User: The target is an RNA polymerase sigma-70 region 4 domain-containing protein from Thermoanaerobacteraceae: MRVPFLLCKGGMVMELLNDYYWLLQNIKSYKKMLSQLEADAKKYKQQGLLEKIEELQNLYETKIQESLEKQRKIEEAIERLQGVEKQIILLRYKENKTWEEISYEVNYSYSQVHRIHRKALEKLKEAY

The starting design is a 64-residue minibinder: QPRKLTKEEIAKLRREAYEEAEKRGTAILSPAELEEILEIVAESGDVSLFLFFMKNGAEVVKNQ

This is the structural model for those sequences.
């Protein structure tokens, strides 16, 4: 599905990227909730609540599918990057690392990491 | 056969959910999710389900 025309340039890419870590955590949580509902399904069936449980299961399945679509969009954009630019973006937005941790892992100075990060963001904005 | 919860008991759980979400800032159920869970809890008496969802609830990332 295409992103609606009302998106402004570059602002939506940054917003999606900032959500990346939380999106992954939310998917884990939705799957955990769904698994719990499935584990208890026989108990709720005996109580005459199966239809209500199925509605809640459908809600979480929908949330998972919507989140996976967003994840695919973010990851497609990131796949346009290569080398240390891609590494910095993943460490920052997928793994939620601090700039100091990133600097240490990629073996670049703090200011060089920020410069490479800015270049990576420019490329992500152009690729839309 | 656990007893159904009263409207007052459900209102208390709803209030606790909003208070916990405000306190943590991270484990928020949407209003729709919360109401569906509370319906099941009200009819089943299974307060443990409510507690599980409050502990493991997802939070939609806010505009910050």
């Amino acid at each position: 599905m295409r992103v609606p025309f009302l998106l402004c340039k570059g602002g939506m890419v940054m917003e999606l990227l900032n959500d990346y870590y939380w999106l992954l955590q939310n998917i884990k949580s939705y799957k955990k909730m769904l698994s719990q509902l499935e584990a208890d399904a026989k108990k709720y069936k005996q109580q005459g609540l199966l239809e209500k449980i199925e509605e809640l299961q459908n809600l979480y399945e929908t949330k998972i599918q919507e989140s996976l679509e967003k994840q695919r969009k973010i990851e497609e954009a990131i796949e346009r990057l290569q080398g240390v630019e891609k590494q910095i973006i993943l460490l920052r937005y997928k793994e939620n690392k601090t700039w100091e941790e990133i600097s240490y892992e990629v073996n670049y100075s703090y200011s060089q990491v920020h410069r490479i990060h800015r270049k990576a963001l420019e490329k992500l904005k152009e690729a839309y | 056969q656990p007893r159904k919860l009263t409207k007052e008991e459900i209102a208390k759980l709803r209030r606790e959910a909003y208070e916990e979400a405000e306190k943590r800032g991270t484990a928020i159920l949407s209003p729709a999710e919360l109401e569906e869970i509370l319906e099941i809890v009200a009819e089943s008496g299974d307060v443990s389900l409510f507690l599980f969802f409050m502990k493991n609830g997802a939070e939609v990332v806010k505009n910050q």

How does it sit?

Advisor: Binder helix 2 lies along the target's helical surface from Y44 to K63. Helix 3 meets target K32, M33, Q36 and L37, and the following loop reaches target N26 and S29. All structures and changes in binding here are computed, not measured. Each step is compared with the reference, the best design so far.

User: In helix 3, L49 grazes target L37 and Y44, and N56 has a backbone hydrogen bond with target S29. Does L49Y/N56Y improve the binder?

Advisor: It appears not; predicted binding worsens. No reliable pose emerges, so contacts cannot explain the loss.

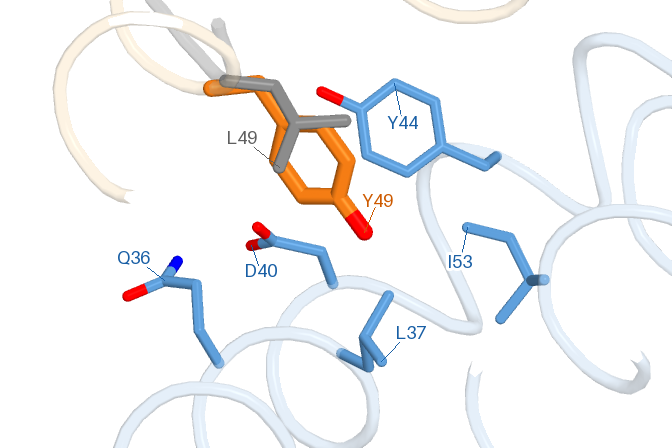
L49Y near target L37 and Y44, with the old side chain gray, the new one orange and target residues blue. The close-ups each come from a single predicted structure, whose polar contacts are dashed; a bond that most other predictions lack is treated as absent in the text.

User: Loop residue A58 contacts target N26 and S29. Would A58H outcompete the reference?

Advisor: Plausibly not; they look evenly matched. Histidine keeps the N26 contact without the backbone bond to S29. Alanine stays.

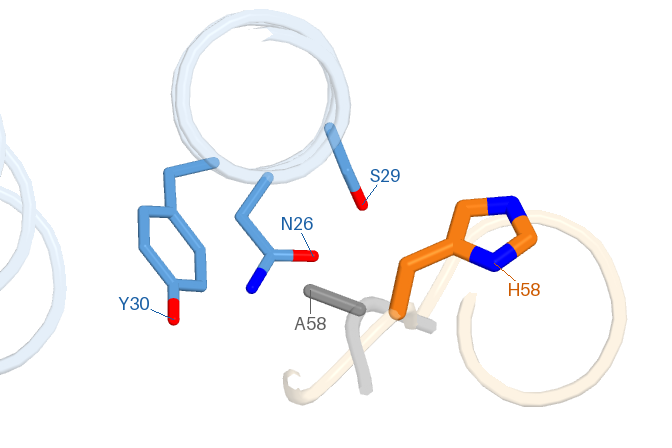
A58H beside target N26, S29 and Y30.

User: A32, in helix 2, has no steady partner. Categorise A32E: affinity-enhancing, affinity-reducing or affinity-neutral.

Advisor: Affinity-enhancing, by prediction. The longer glutamate reaches target L59, probably extending the interface. A32E joins the reference.

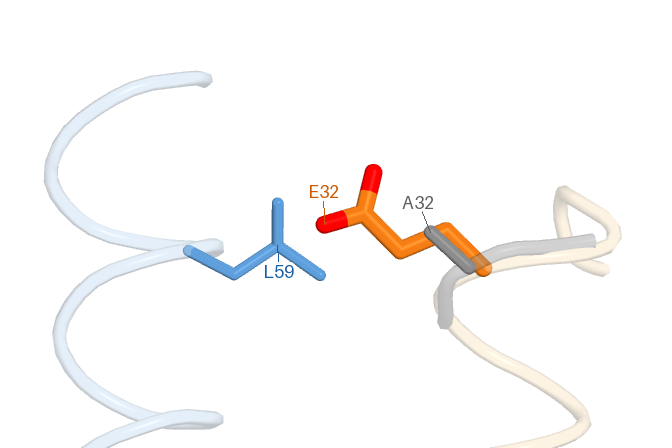
A32E beside target L59.

User: F53 in helix 3 lies against target M33, L37, L56 and Y60, and loop residue V61 against target W22. Is F53Q/V61P deleterious?

Advisor: No; it is predicted to be highly advantageous, and both are carried forward. Q53 retains only M33, P61 rests on W22, and binder L49 and F52 settle against target L37 and M33 respectively. Proline may stiffen the loop, but this step cannot apportion credit.

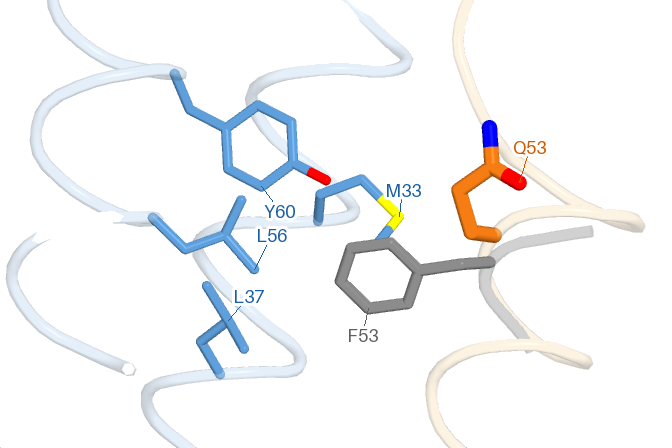
F53Q among target M33, L37, L56 and Y60.

User: E43, in helix 2, leans on target L49. Does E43M make the binder less sticky?

Advisor: Yes, less sticky as modelled. Methionine keeps that contact, but binder I40 leaves target Y44 and binder L49 leaves target L37, suggesting disturbed packing.

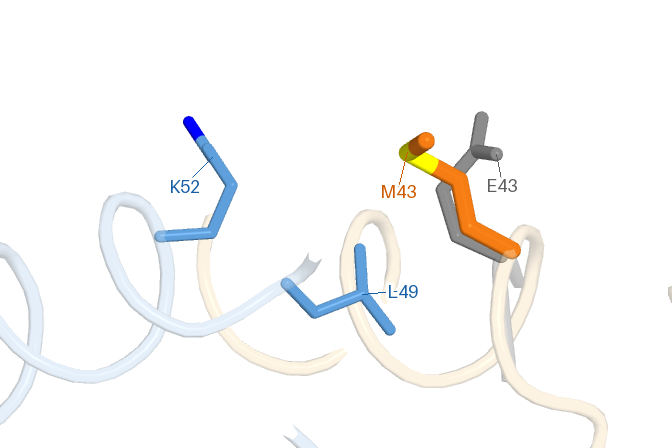
E43M near target L49 and K52.

User: In helix 3, L49 touches target L37, and Q53 target M33. Is the binder improved by L49Y/Q53I?

Advisor: It appears not; predicted binding worsens sharply, with no dependable pose. Both variants containing L49Y lose, hinting that tyrosine is too bulky, though neither isolates it.

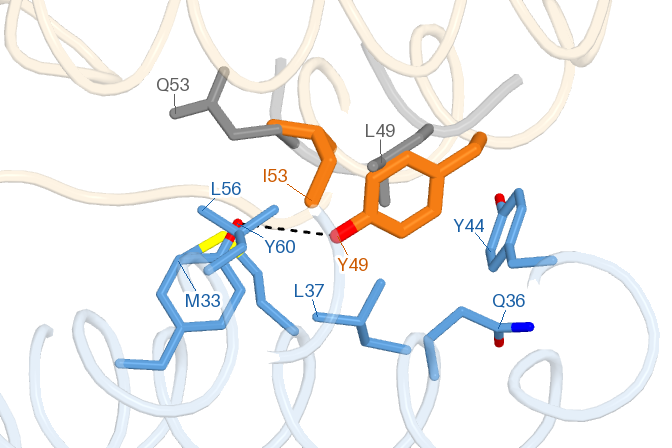
L49Y/Q53I near target M33, L37 and Y60.

User: Binder N56 bonds with target S29 and now touches target K32. Would N56S outcompete the reference?

Advisor: No, plausibly it would lose by a wide margin. Serine only brushes target Q25, N26 and S29, and the binder shifts. Asparagine may anchor the end of helix 3.

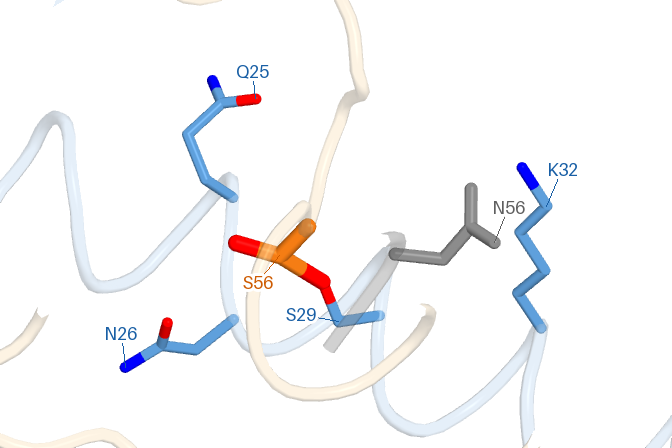
N56S near target Q25, N26, S29 and K32.

User: I40, in helix 2, nestles among target Y44, K52, I53 and L56, while binder Q53 meets target M33. How would you categorise I40V/Q53W?

Advisor: Affinity-neutral in the prediction, so neither is kept. Valine holds only target Y44 and I53, and tryptophan retains M33. Opposing effects could be cancelling.

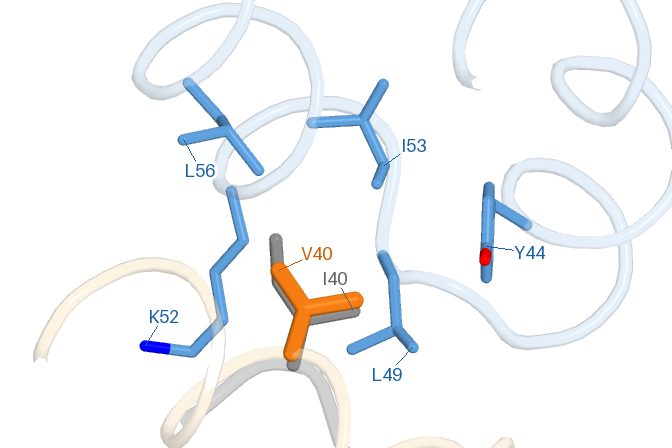
I40V among target Y44, K52, I53 and L56.

User: I37, in helix 2, presses on target L56. Is I37M deleterious?

Advisor: Yes, severely so by prediction. The pose becomes uncertain, so a need for isoleucine's compact, branched shape is only a guess.

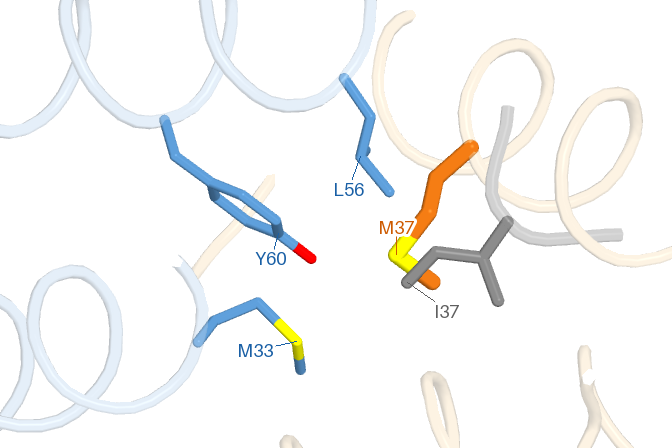
I37M near target M33, L56 and Y60.

User: Binder L49 sits against target L37. With L49R, does the binder become less sticky?

Advisor: Yes, it is expected to be far less sticky. Arginine forms a salt bridge with target D40 and hydrogen bonds to target Y44 and the Q36 backbone. These apparently cannot repay losing the hydrophobic contact and stripping water from a charge.

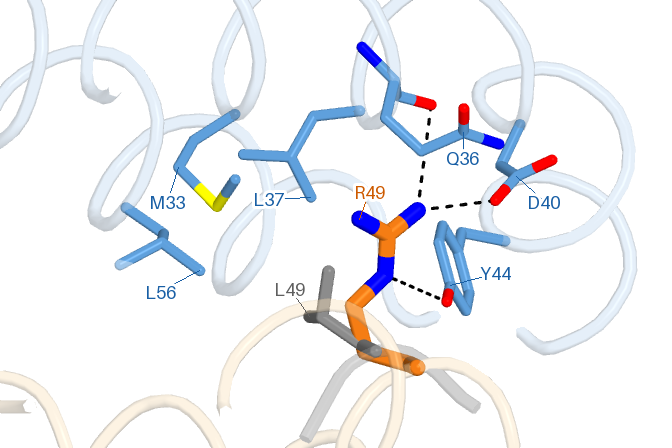
L49R among target Q36, L37, D40 and Y44.

User: Loop residue P61 rests on target W22. Does reverting it with P61V improve the binder?

Advisor: It appears not; computed binding worsens greatly. Valine finds no steady contact. This isolates proline's value alongside binder Q53, perhaps because its rigid ring holds the loop against the tryptophan.

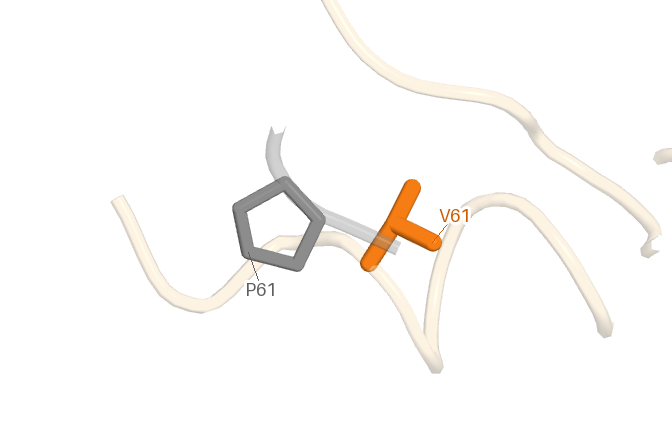
P61V, with the old binder laid onto the new pose.

User: In helix 2, E32 now only skims target L59, while I40 meets target Y44, K52, I53 and L56. Would E32H/I40V outcompete the reference?

Advisor: No, plausibly it would lose heavily. Histidine has no stable partner, valine keeps only target I53, and binder E33 leaves target Y60. Either substitution could be loosening the helix's hold.

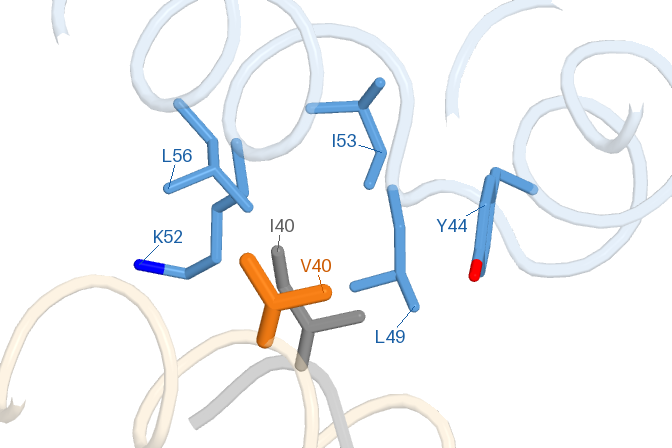
I40V near target Y44, K52, I53 and L56.

User: Loop residue G57 lightly touches target S29. Which affinity category fits G57S?

Advisor: Affinity-reducing, as modelled. Serine grazes target S29 and M33, and binder E33 loses its hydrogen bond to target Y60. The turn may need glycine's backbone freedom.

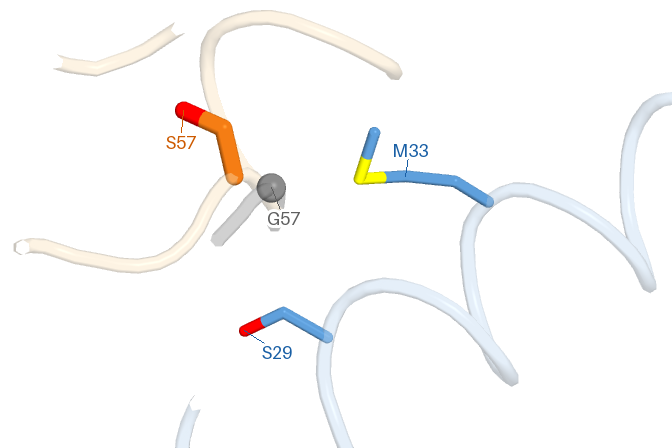
G57S beside target S29 and M33.

User: E33, in helix 2, touches target L59 and hydrogen-bonds to target Y60; binder N56 engages target S29 and K32. Is E33F/N56T deleterious?

Advisor: Yes, strongly, the prediction says. Phenylalanine spreads over target Y30, L59, Y60 and K63, and threonine preserves asparagine's contacts. Losing glutamate's hydrogen bond may matter, but the two effects cannot be separated.

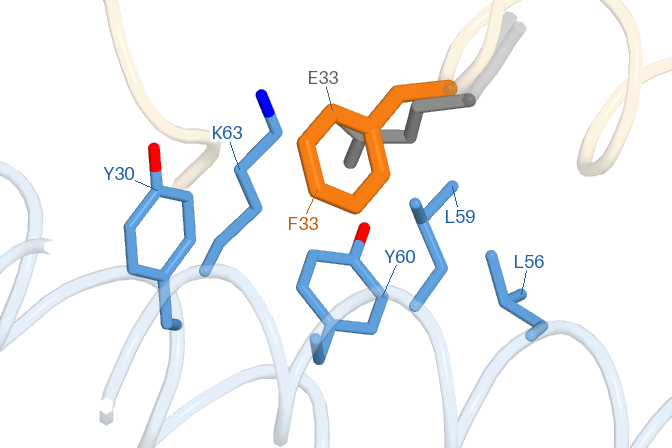
E33F among target Y30, L59, Y60 and K63.

User: E36, in helix 2, sits near target E55 and hydrogen-bonds to the backbone of target L56. Does E36L make the binder less sticky?

Advisor: No, it is predicted to become stickier. Leucine lies against both residues, probably replacing repulsion between negative charges with nonpolar contact. E36L enters the reference.

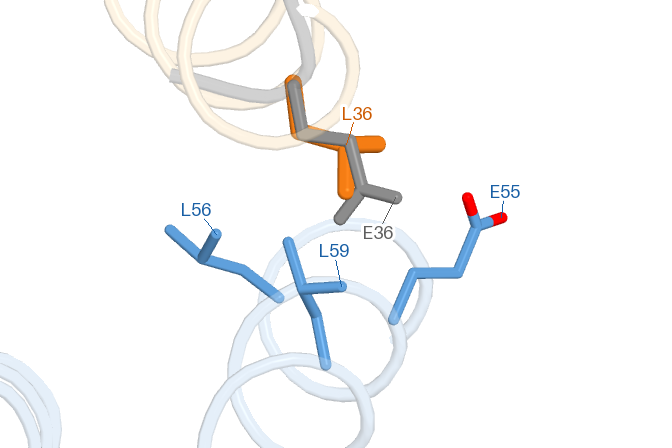
E36L beside target E55, L56 and L59.

User: Binder L36 now covers target E55 and L56, and loop residue E59 has a backbone bond with target N26. Is L36Y/E59L an improvement?

Advisor: It appears not; predicted binding falls steeply. Those contacts persist, while tyrosine adds target L59 and leucine adds target W22, so the contacts leave this unexplained.

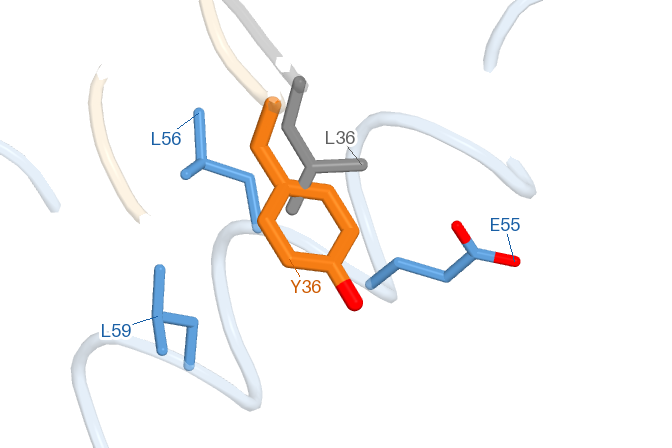
L36Y beside target E55, L56 and L59.

User: S48, in helix 3, just reaches target K43. Would S48D outcompete the reference?

Advisor: No, plausibly it would lose. Aspartate makes no lasting contact despite the nearby lysine, and binder L49 slips off target L37, which may account for the loss.

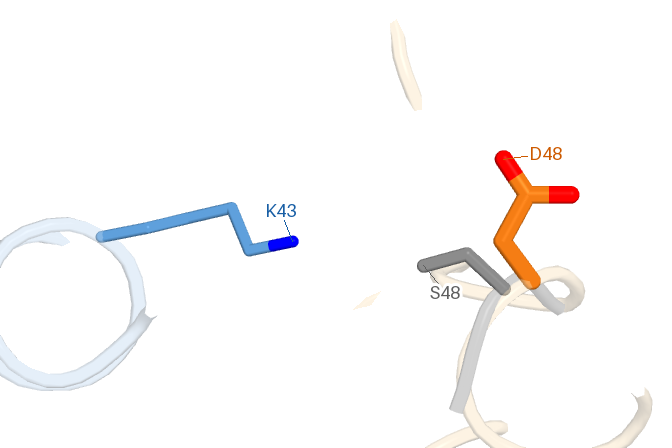
S48D near target K43.

User: Loop residue A58 now tucks against target N26 and Y30. Categorise A58I.

Advisor: Affinity-reducing, as computed. Isoleucine keeps only N26, and binder E59 loses its backbone bond there. Branching close to the backbone may distort the loop.

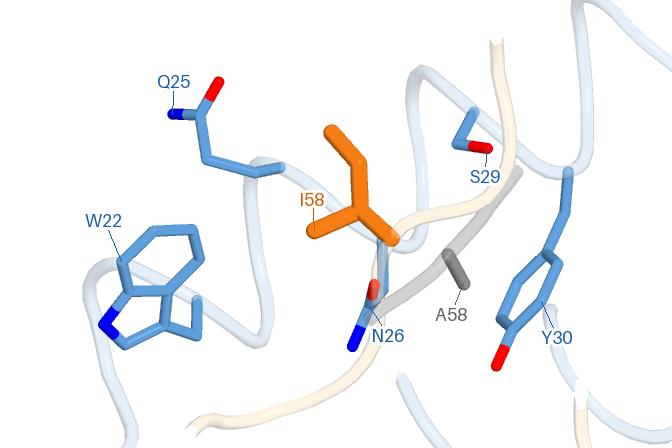
A58I near target N26, S29 and Y30.

User: Is A58L, replacing that same alanine against target N26 and Y30, deleterious?

Advisor: Yes, a large loss is predicted. Leucine leaves both for target W22. Since histidine was tolerated in an earlier reference, shape or polarity seems a likelier cause than size alone.

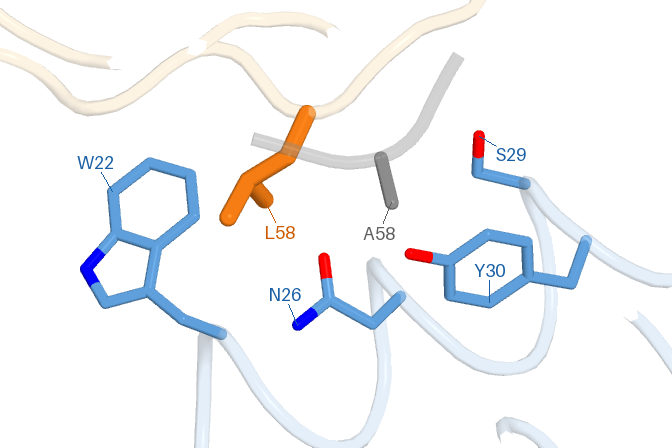
A58L near target W22, N26 and Y30.

User: Which design is best overall?

Advisor: The A32E/E36L/F53Q/V61P variant, predicted to bind far better than the start: QPRKLTKEEIAKLRREAYEEAEKRGTAILSPEELELILEIVAESGDVSLFLFQMKNGAEVPKNQ

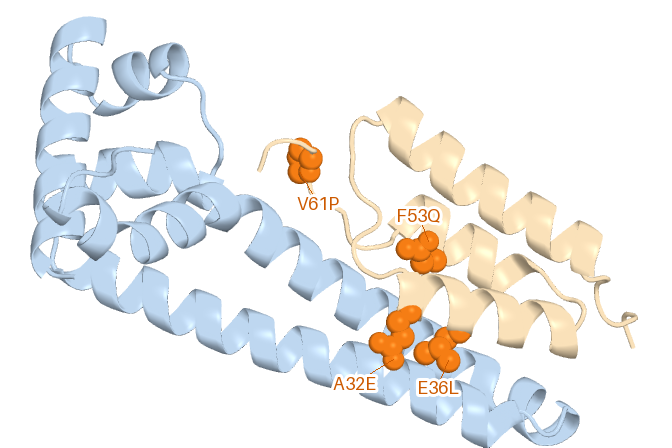
The final complex, with the target pale blue, the binder pale orange and the substituted side chains as orange spheres.

User: What does this target want from a binder?

Advisor: The predictions favor aliphatic side chains at the centre: binder L36, I37 and I40 around target L56, and binder L49 against target L37. Binder F52 and Q53 cover target M33, though position 53 may accept other residues.

Around that centre, they favor binder glutamates at 32 and 33, facing target L59 and Y60, and at 43, facing target L49. Binder E39 and D46 form modelled salt bridges with target K52 and K43. From the end of helix 3 onward, the preferred binder residues are N56, flexible G57, small A58 and rigid P61, the last against target W22.

They disfavor an acid facing target E55 and, on the binder, methionine at 37 or 43, aspartate at 48, arginine and possibly tyrosine at 49, serine at 56 or 57, and branched aliphatic residues at 58 or 61. Extra contacts alone do not promise better predicted binding.